# Designing a minibinder against a helix-turn-helix DNA binding protein

The target is a helix-turn-helix DNA binding protein, or possibly one domain of it.

Target sequence: MPEKRPPEYTEGLGELIRAHRNYIGLSSHSMAFKLGMKPKSFSDIEIGRSACPPGLIDSILGVIEEFDRDVEKVIDVAKDSQASEDNPFEMPVRDDPRADWQRAVIGRAAVDSGLILPILVGDRQPRRS

Starting binder: SFDLERFVREMREEFAPALTSDFSQMLFEALMQHLRNAIEQLGPGEDEKLQGAIGRIRAGLESIAEHARRQ

The predicted pose of the binder on its target:
Amino acid sequence: MPEKRPPEYTEGLGELIRAHRNYIGLSSHSMAFKLGMKPKSFSDIEIGRSACPPGLIDSILGVIEEFDRDVEKVIDVAKDSQASEDNPFEMPVRDDPRADWQRAVIGRAAVDSGLILPILVGDRQPRRS
Amino acid sequence: SFDLERFVREMREEFAPALTSDFSQMLFEALMQHLRNAIEQLGPGEDEKLQGAIGRIRAGLESIAEHARRQ
Repeated sequence: MPEKRPPEYTEGLGELIRAHRNYIGLSSHSMAFKLGMKPKSFSDIEIGRSACPPGLIDSILGVIEEFDRDVEKVIDVAKDSQASEDNPFEMPVRDDPRADWQRAVIGRAAVDSGLILPILVGDRQPRRS
Repeated sequence: SFDLERFVREMREEFAPALTSDFSQMLFEALMQHLRNAIEQLGPGEDEKLQGAIGRIRAGLESIAEHARRQ
């Protein structure tokens, strides 16, 4: 039997943690980076190999709040600049793991508002009609 | 004609306190591209439409600044 862990370590939270990551749409590696964790440490918690340390859930909720604020910012900027479905706010997205956060935020803002058109770096610019 | 490069420099300087993160800088660049696209659709003598586009971009920049103050 392993020794009792310090108070506040919790078993069985891996899938809940994964669900929060999937809400944002980040890879495990990018989420670990956002949390300041080694990728394997975070991954082990998600798959149930390791228990959830104290404070991790609160850190994840903070990341969610930051995500929601960034999405709101993108939508507000688009609205305040008078973007519309017919003249959307075009935003570049990059196929680069270091830009996963920006790509996730822009994608959510596009889906939620209809005011954002994500443009992959290196693609032809969409024609306007 | 309108000097977009000068405008970009002036706006970056004016809004510098709000452009402290990679994300806010990305939003700034997106607004400048939005203005560039709008300008490309204007013909000669459309100064009122140009000023309207500039006004909309400044409103977007103020939105970035407002969100920066919330943080």

Every structure and binding outcome here is a computer prediction, not a measurement.

## Binder helix 2 and the target strand around Phe89

Round 1 evaluates L31V, and the result is predicted to bind more tightly than the starting design. On binder helix 2, Leu31 touches the target's Val77 and Phe89, while the shorter Val31 keeps only Phe89. The binder's Ile64 now reaches Val77, and its His34 takes over from its Arg56 against target Ser81, adding a hydrogen bond to that backbone. The smaller side chain may let its neighbors settle differently. This design becomes the template, the best so far, on which new swaps are made.

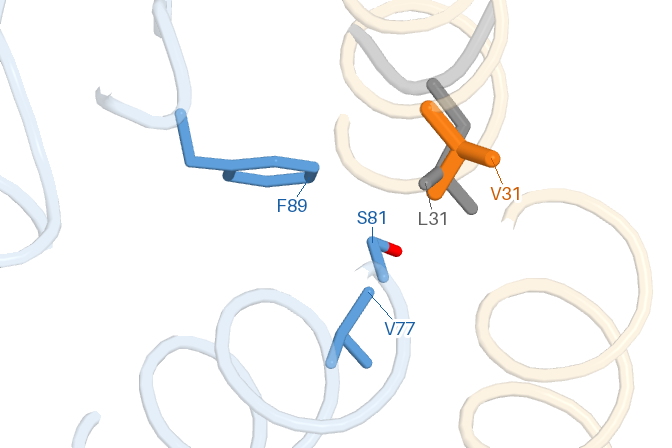
L31V beside target Val77, Ser81 and Phe89, with the old side chain in gray, the new one in orange and target residues in blue. In every panel, a dashed line is a polar contact in that particular model; the description keeps to bonds found in a majority of the models.

In round 2, the variant with L27K and A30L is predicted to engage the target far less strongly than the template. The binder's Leu27 normally lies among target Lys73, Val74, Val77 and Met91, and its Ala30 against Phe89 and Met91. The variant cannot be placed reliably, so its contacts are unknown. Burying a charge in that greasy patch is a plausible cost, but the bulkier residue at 30 could contribute too.

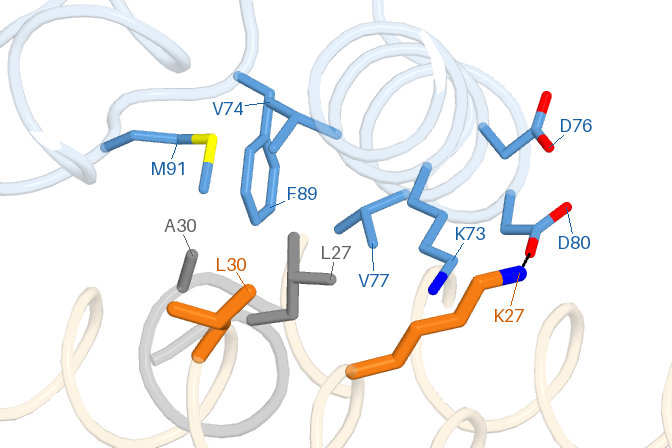
L27K and A30L with target Lys73, Val74, Asp76, Val77, Asp80, Phe89 and Met91.

What N37V does to predicted binding in round 3 is weaken it sharply. The binder's Asn37 hydrogen bonds to Glu90 on the target strand, whereas Val37 finds no lasting partner. Valine has no polar group to offer a carboxylate, which probably explains the loss.

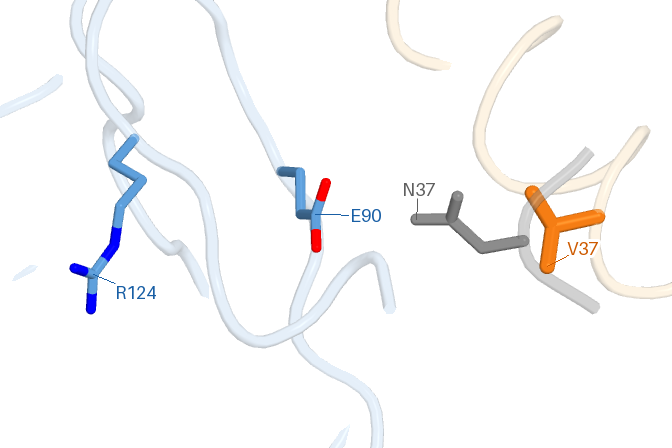
N37V near target Glu90 and Arg124.

In round 4, Q33D lowers computed binding a great deal. The binder's Gln33 only grazes target Glu90 and Arg124, Asp33 holds on to neither, and binder Leu27 loses target Val77. Repulsion between the new carboxylate and Glu90 is a reasonable guess, since charges interact even without touching.

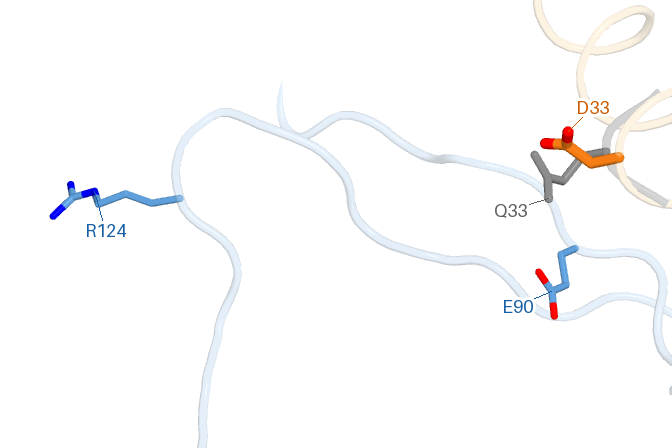
Q33D near target Glu90 and Arg124.

## Along the target helix from Asp70 to Ser81

Round 5 tests F23Y, and the result is a looser predicted binder than the template. On binder helix 2, Phe23 nestles against target Asp70, Lys73, Val74, Gln102 and Val105. Tyr23 gains a hydrogen bond to the Asp70 backbone but gives up Lys73 and Val74. Accommodating the hydroxyl may draw the ring away from useful nonpolar contact.

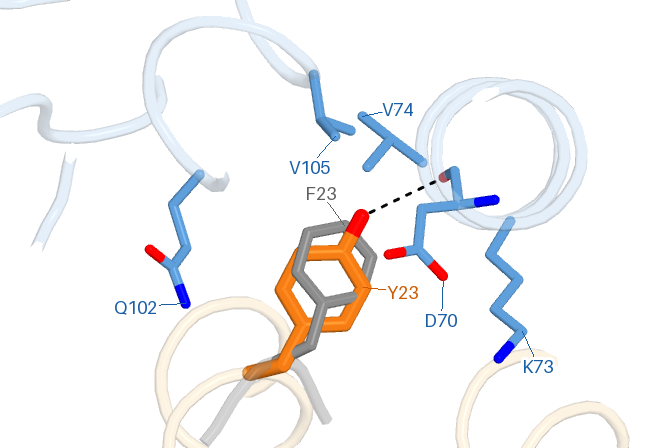
F23Y among target Asp70, Lys73, Val74, Gln102 and Val105.

The H67R variant of round 6 is expected to hold the target far less strongly than the template. On binder helix 3, His67 rests against target Lys73 and Asp76 and hydrogen bonds to the latter. Arg67 keeps both neighbors and forms a salt bridge with Asp76, so the contacts don't explain the drop.

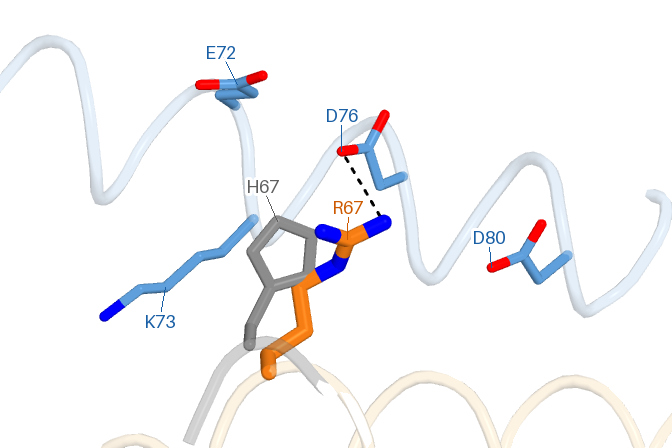
H67R with target Glu72, Lys73, Asp76 and Asp80.

What F23I and H34K together do in round 7 is leave predicted binding about where it is. The binder's Ile23 keeps target Asp70, Gln102 and Val105 but loses Lys73 and Val74. Its Lys34 retains only target Phe89, giving up histidine's contacts with Ser81, Ala83 and Asn87, backbone hydrogen bond included. Meanwhile binder Asp22 gains a hydrogen bond to target Gln102, and binder Met26 leaves target Met91 and Ile106. Gains and losses may cancel, and the template stays.

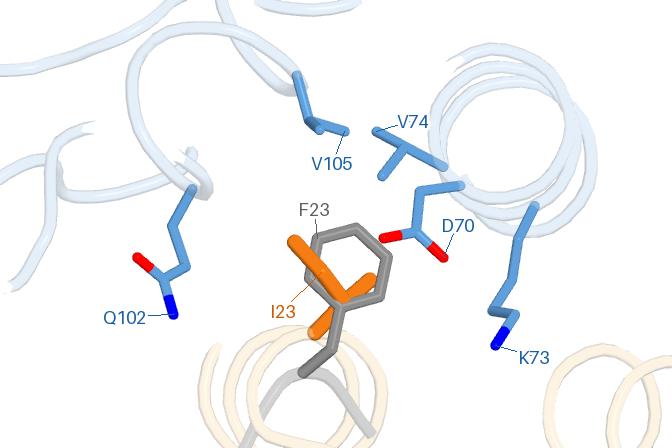
F23I among target Asp70, Lys73, Val74, Gln102 and Val105.

In round 8, V31L with G60A lowers modelled binding steeply. The binder's Leu31 regains target Val77, and Ala60 on helix 3 presses against target Val77, Asp80 and Ser81, which glycine only skims. Binder Arg56 returns to Ser81 as His34 loses its hold there, and binder Met26 loses target Met91. The added methyl may wedge the helices apart, but the pair also undoes round 1, so the blame can't be assigned.

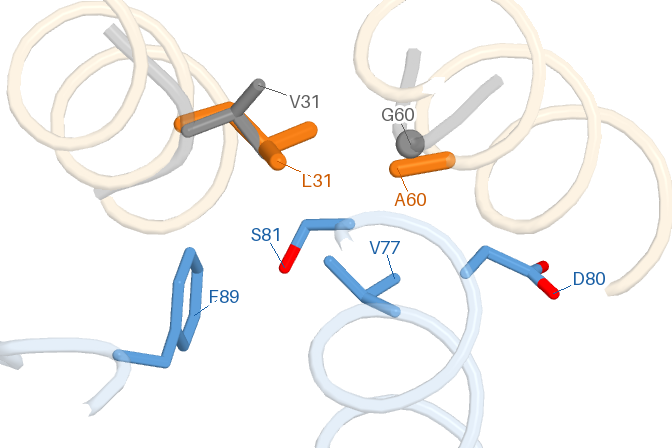
V31L and G60A with target Val77, Asp80, Ser81 and Phe89.

Round 9 evaluates F23I alone, and the result is a tighter predicted binder than the template. The binder's Ile23 touches just Gln102 and Val105 of the target, and its Asp22 again hydrogen bonds to Gln102. Binder Met26 loses target Met91, and binder His34 loses its bond to the target Ser81 backbone. Despite the smaller footprint, a compact branched side chain may seat this end of the helix better. The comparison also suggests that H34K cancels the benefit in round 7. F23I joins L31V in the template.

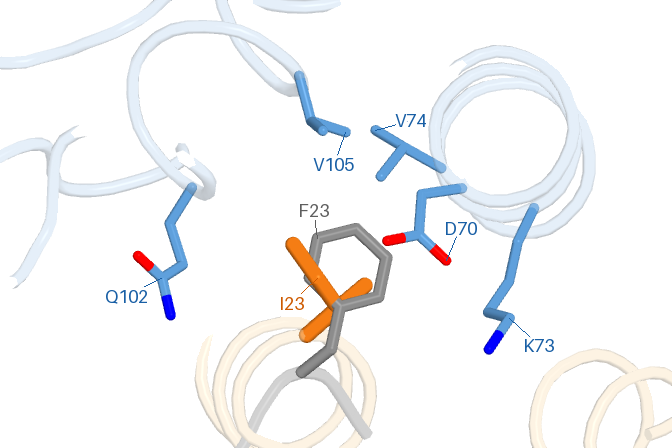
F23I beside target Asp70, Lys73, Val74, Gln102 and Val105.

Round 10's V31Y variant is computed to engage the target much less strongly than the template. The binder's Tyr31 reaches target Val77 as well as Phe89, but its neighbors rearrange. Binder Leu27 trades target Lys73 and Val74 for Phe89, and binder His34 leaves target Ser81 and bonds to the Glu90 backbone. The ring is probably too bulky, levering helix 2 away from the target helix.

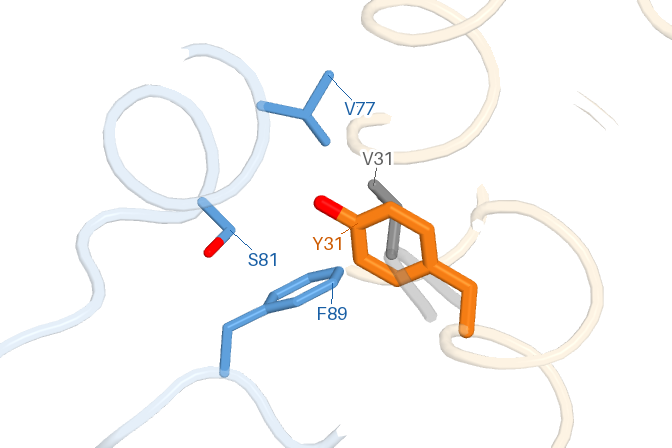
V31Y with target Val77, Ser81 and Phe89.

## Binder helix 3 and the target's acidic side chains

The effect of S63R in round 11 is to leave predicted binding essentially as is. The binder's Ser63 touches target Val77 and hydrogen bonds to Asp80. Arg63 keeps Val77 and forms salt bridges with Asp76 and Asp80, while binder His34 recovers its bond to target Ser81. The cost of desolvating and ordering a long charged side chain may offset the attraction. Ser63 stays.

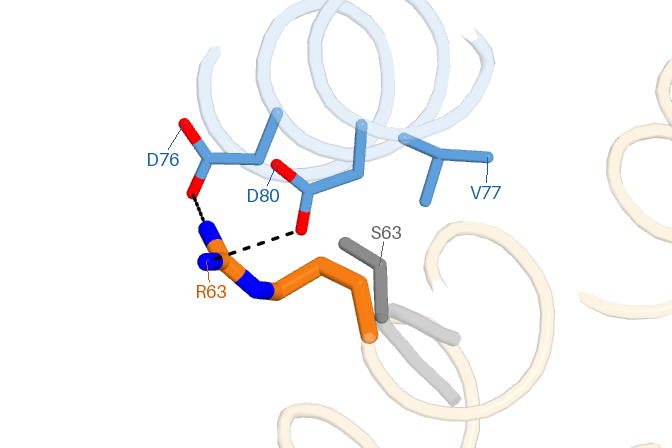
S63R with target Asp76, Val77 and Asp80.

In round 12, R70N keeps computed binding about steady. The binder's Arg70 only brushes target Glu72 and Asp76, and Asn70 makes no persistent contact, so there seems to be little to lose in this template. The swap isn't kept.

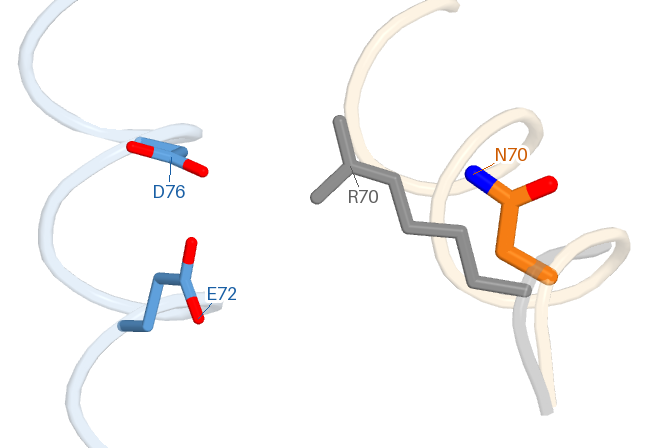
R70N near target Glu72 and Asp76.

## Around Asp80 and the target's adjoining loop and strand

Round 13 tests V31L with H34R, and the result is predicted to bind more tightly than the template. The binder's His34 lies against target Ser81, Ala83, Asn87 and Phe89. Arg34 keeps Ala83 and Phe89 and hydrogen bonds to the backbone of loop residues Asn87 and Pro88, a natural job for a long side chain tipped with hydrogen bond donors. Binder Leu31 adds target Val77 to its contact with Phe89.

Elsewhere, the binder's Ile23, Leu27 and Arg56 pick up target Asp70, Phe89 and Ser81 respectively, while its Asn37 loses the Glu90 bond and its Ile64 leaves Val77. Since valine beats leucine in round 1, it is tempting to credit arginine, but neither swap is tested alone here. Both enter the template.

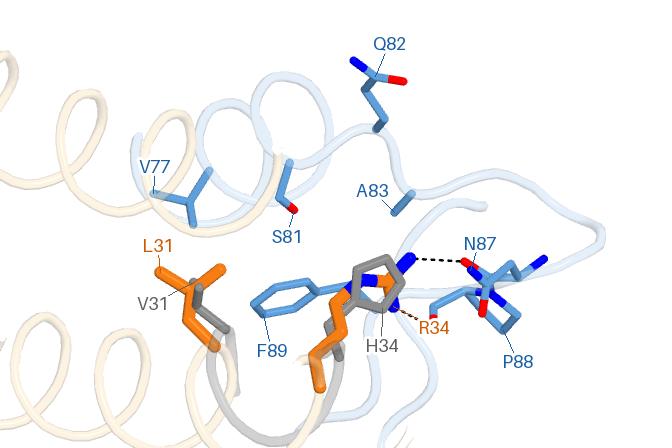
H34R and V31L with target Val77, Ser81, Gln82, Ala83, Asn87, Pro88 and Phe89.

In round 14, the S63R variant is predicted to engage the target about as strongly as the new template. Binder Arg63 again replaces serine's hydrogen bond with salt bridges to target Asp76 and Asp80, and binder Ala59 now touches Asp80. Extra charge pairing here brings no clear benefit in either background, so serine remains.

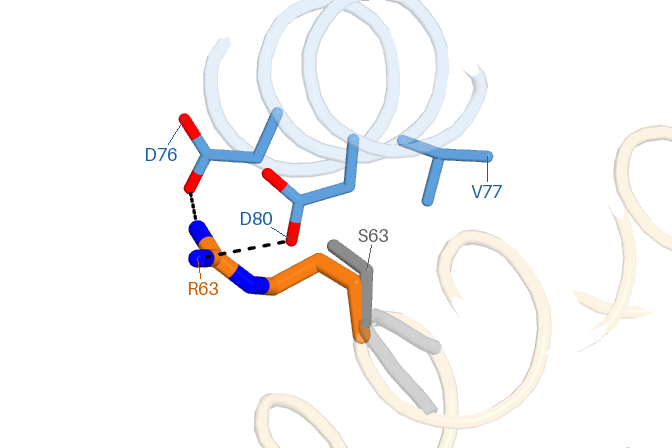
S63R beside target Asp76, Val77 and Asp80.

What A30L does to modelled binding in round 15 is weaken it. The binder's Ala30 touches only target Phe89, while Leu30 extends to Met91 and Pro92. However, binder Leu27 loses Met91, and binder Asp22 loses target Gln102 altogether. The larger side chain seems to win its contacts at its neighbors' expense.

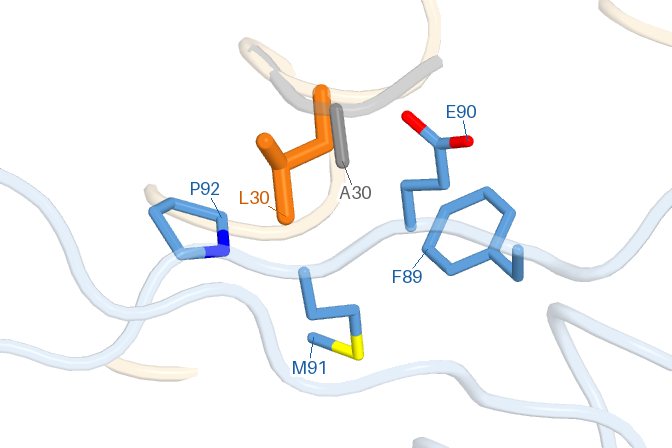
A30L against target Phe89, Glu90, Met91 and Pro92.

In round 16, G60L with R70M lowers predicted binding drastically. The binder's Leu60 pushes against target Asp80 and Ser81, where glycine hardly makes contact, and its Met70 cannot make the salt bridge to target Glu72 that Arg70 has in this template. Binder Leu27, Leu31 and Arg34 lose target Phe89, Val77 and Ala83 respectively. Crowding at 60 would fit both this result and round 8, though the lost salt bridge may matter too.

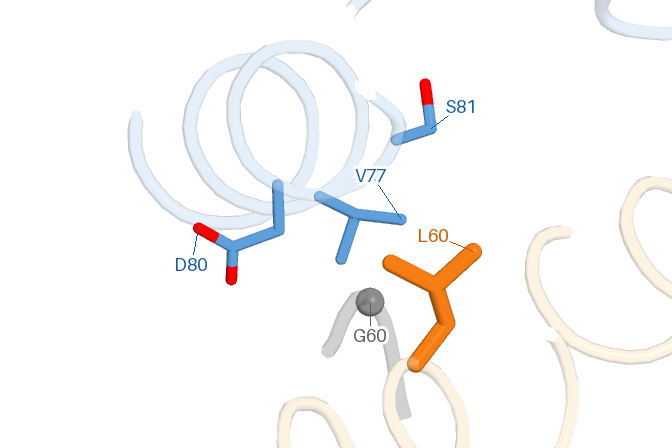
G60L with target Val77, Asp80 and Ser81.

Round 17 evaluates R34W, and the result is expected to bind more loosely than the template. The binder's Trp34 spreads over target Ser81, Ala83, Asn87, Pro88 and Phe89, keeping the backbone hydrogen bond to Pro88 but not the one to Asn87. Binder Met26 gains target Ile106, while binder Arg70 loses its bridge to Glu72. The broader coverage apparently doesn't repay the lost polar interactions.

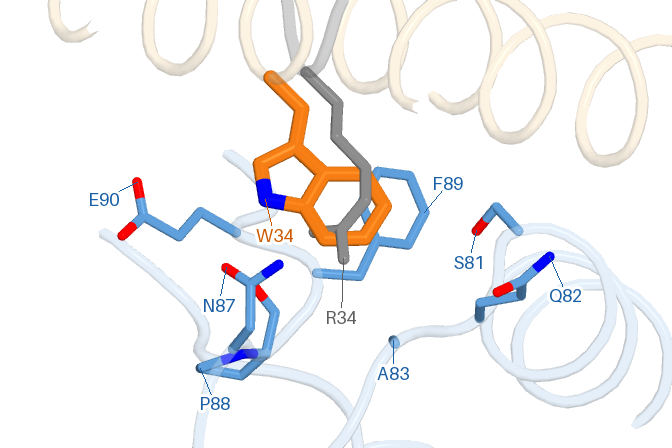
R34W with target Ser81, Gln82, Ala83, Asn87, Pro88, Phe89 and Glu90.

## The patch around target Gln102

The M26L variant of round 18 is computed to engage the target about as strongly as the template. On binder helix 2, Met26 touches target Gln102, and Leu26 adds Met91 and Pro92. Either hydrophobic side chain seems to serve, and methionine stays.

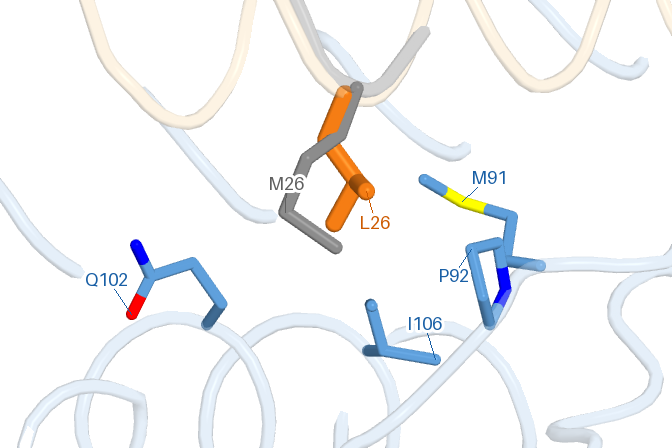
M26L with target Met91, Pro92, Gln102 and Ile106.

What D22T does in round 19 is leave predicted binding much the same. The binder's Thr22 still rests against target Gln102 but lacks aspartate's hydrogen bond. That bond therefore looks dispensable, and is unlikely to be the whole reason for the gain in round 9. The template keeps Asp22.

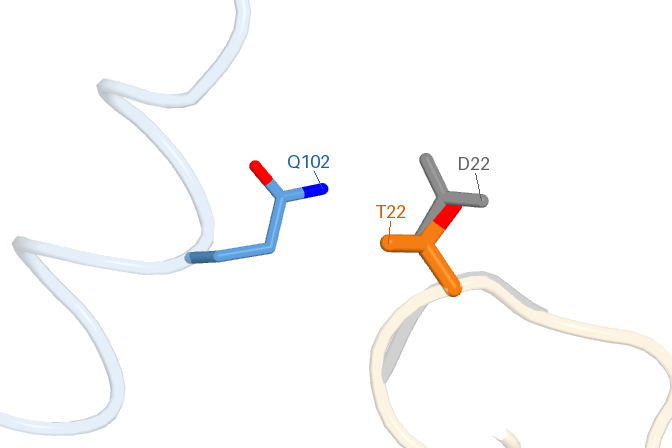
D22T beside target Gln102.

## What this target wants from a binder

The best design is the one from round 13, predicted to bind far better than the start, with a confidently modelled interface. It carries F23I and H34R, with position 31 back at leucine.

Final binder: SFDLERFVREMREEFAPALTSDISQMLFEALMQRLRNAIEQLGPGEDEKLQGAIGRIRAGLESIAEHARRQ

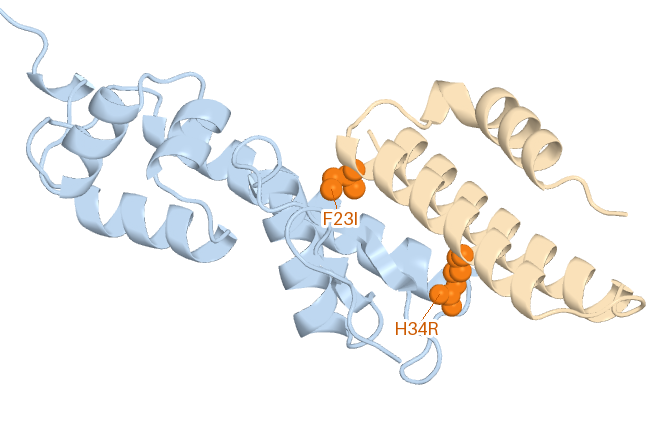
The whole final complex, with the target in pale blue, the binder in pale orange and the side chains that differ from the start as orange spheres.

The predictions favor a hydrophobic face of modestly sized side chains on binder helix 2. Leu27, Ala30 and Leu31 cover the target patch around Val77, Phe89 and Met91, and position 31 takes valine or leucine depending on the background. At binder position 23, isoleucine suits target Gln102 and Val105 better than either aromatic residue does, while 26 accepts methionine or leucine. At 34, the favored choice is arginine, alongside Leu31, donating hydrogen bonds to the target's loop backbone.

On binder helix 3, the predictions favor keeping His67 against target Asp76, and probably Gly60 where the helices come close, although that glycine is only ever replaced together with another residue. Binder positions 22, 63 and 70 tolerate the single swaps tried, though R70N is tested before Arg70 acquires its salt bridge.

The predictions argue against extra bulk at binder position 30, tyrosine at 23 or 31, aspartate at 33, tryptophan or lysine at 34, valine in place of Asn37, arginine at 67 and probably a charge at 27. On this surface, an added contact or salt bridge is no guarantee of tighter predicted binding, so judge each swap also by what happens to its neighbors.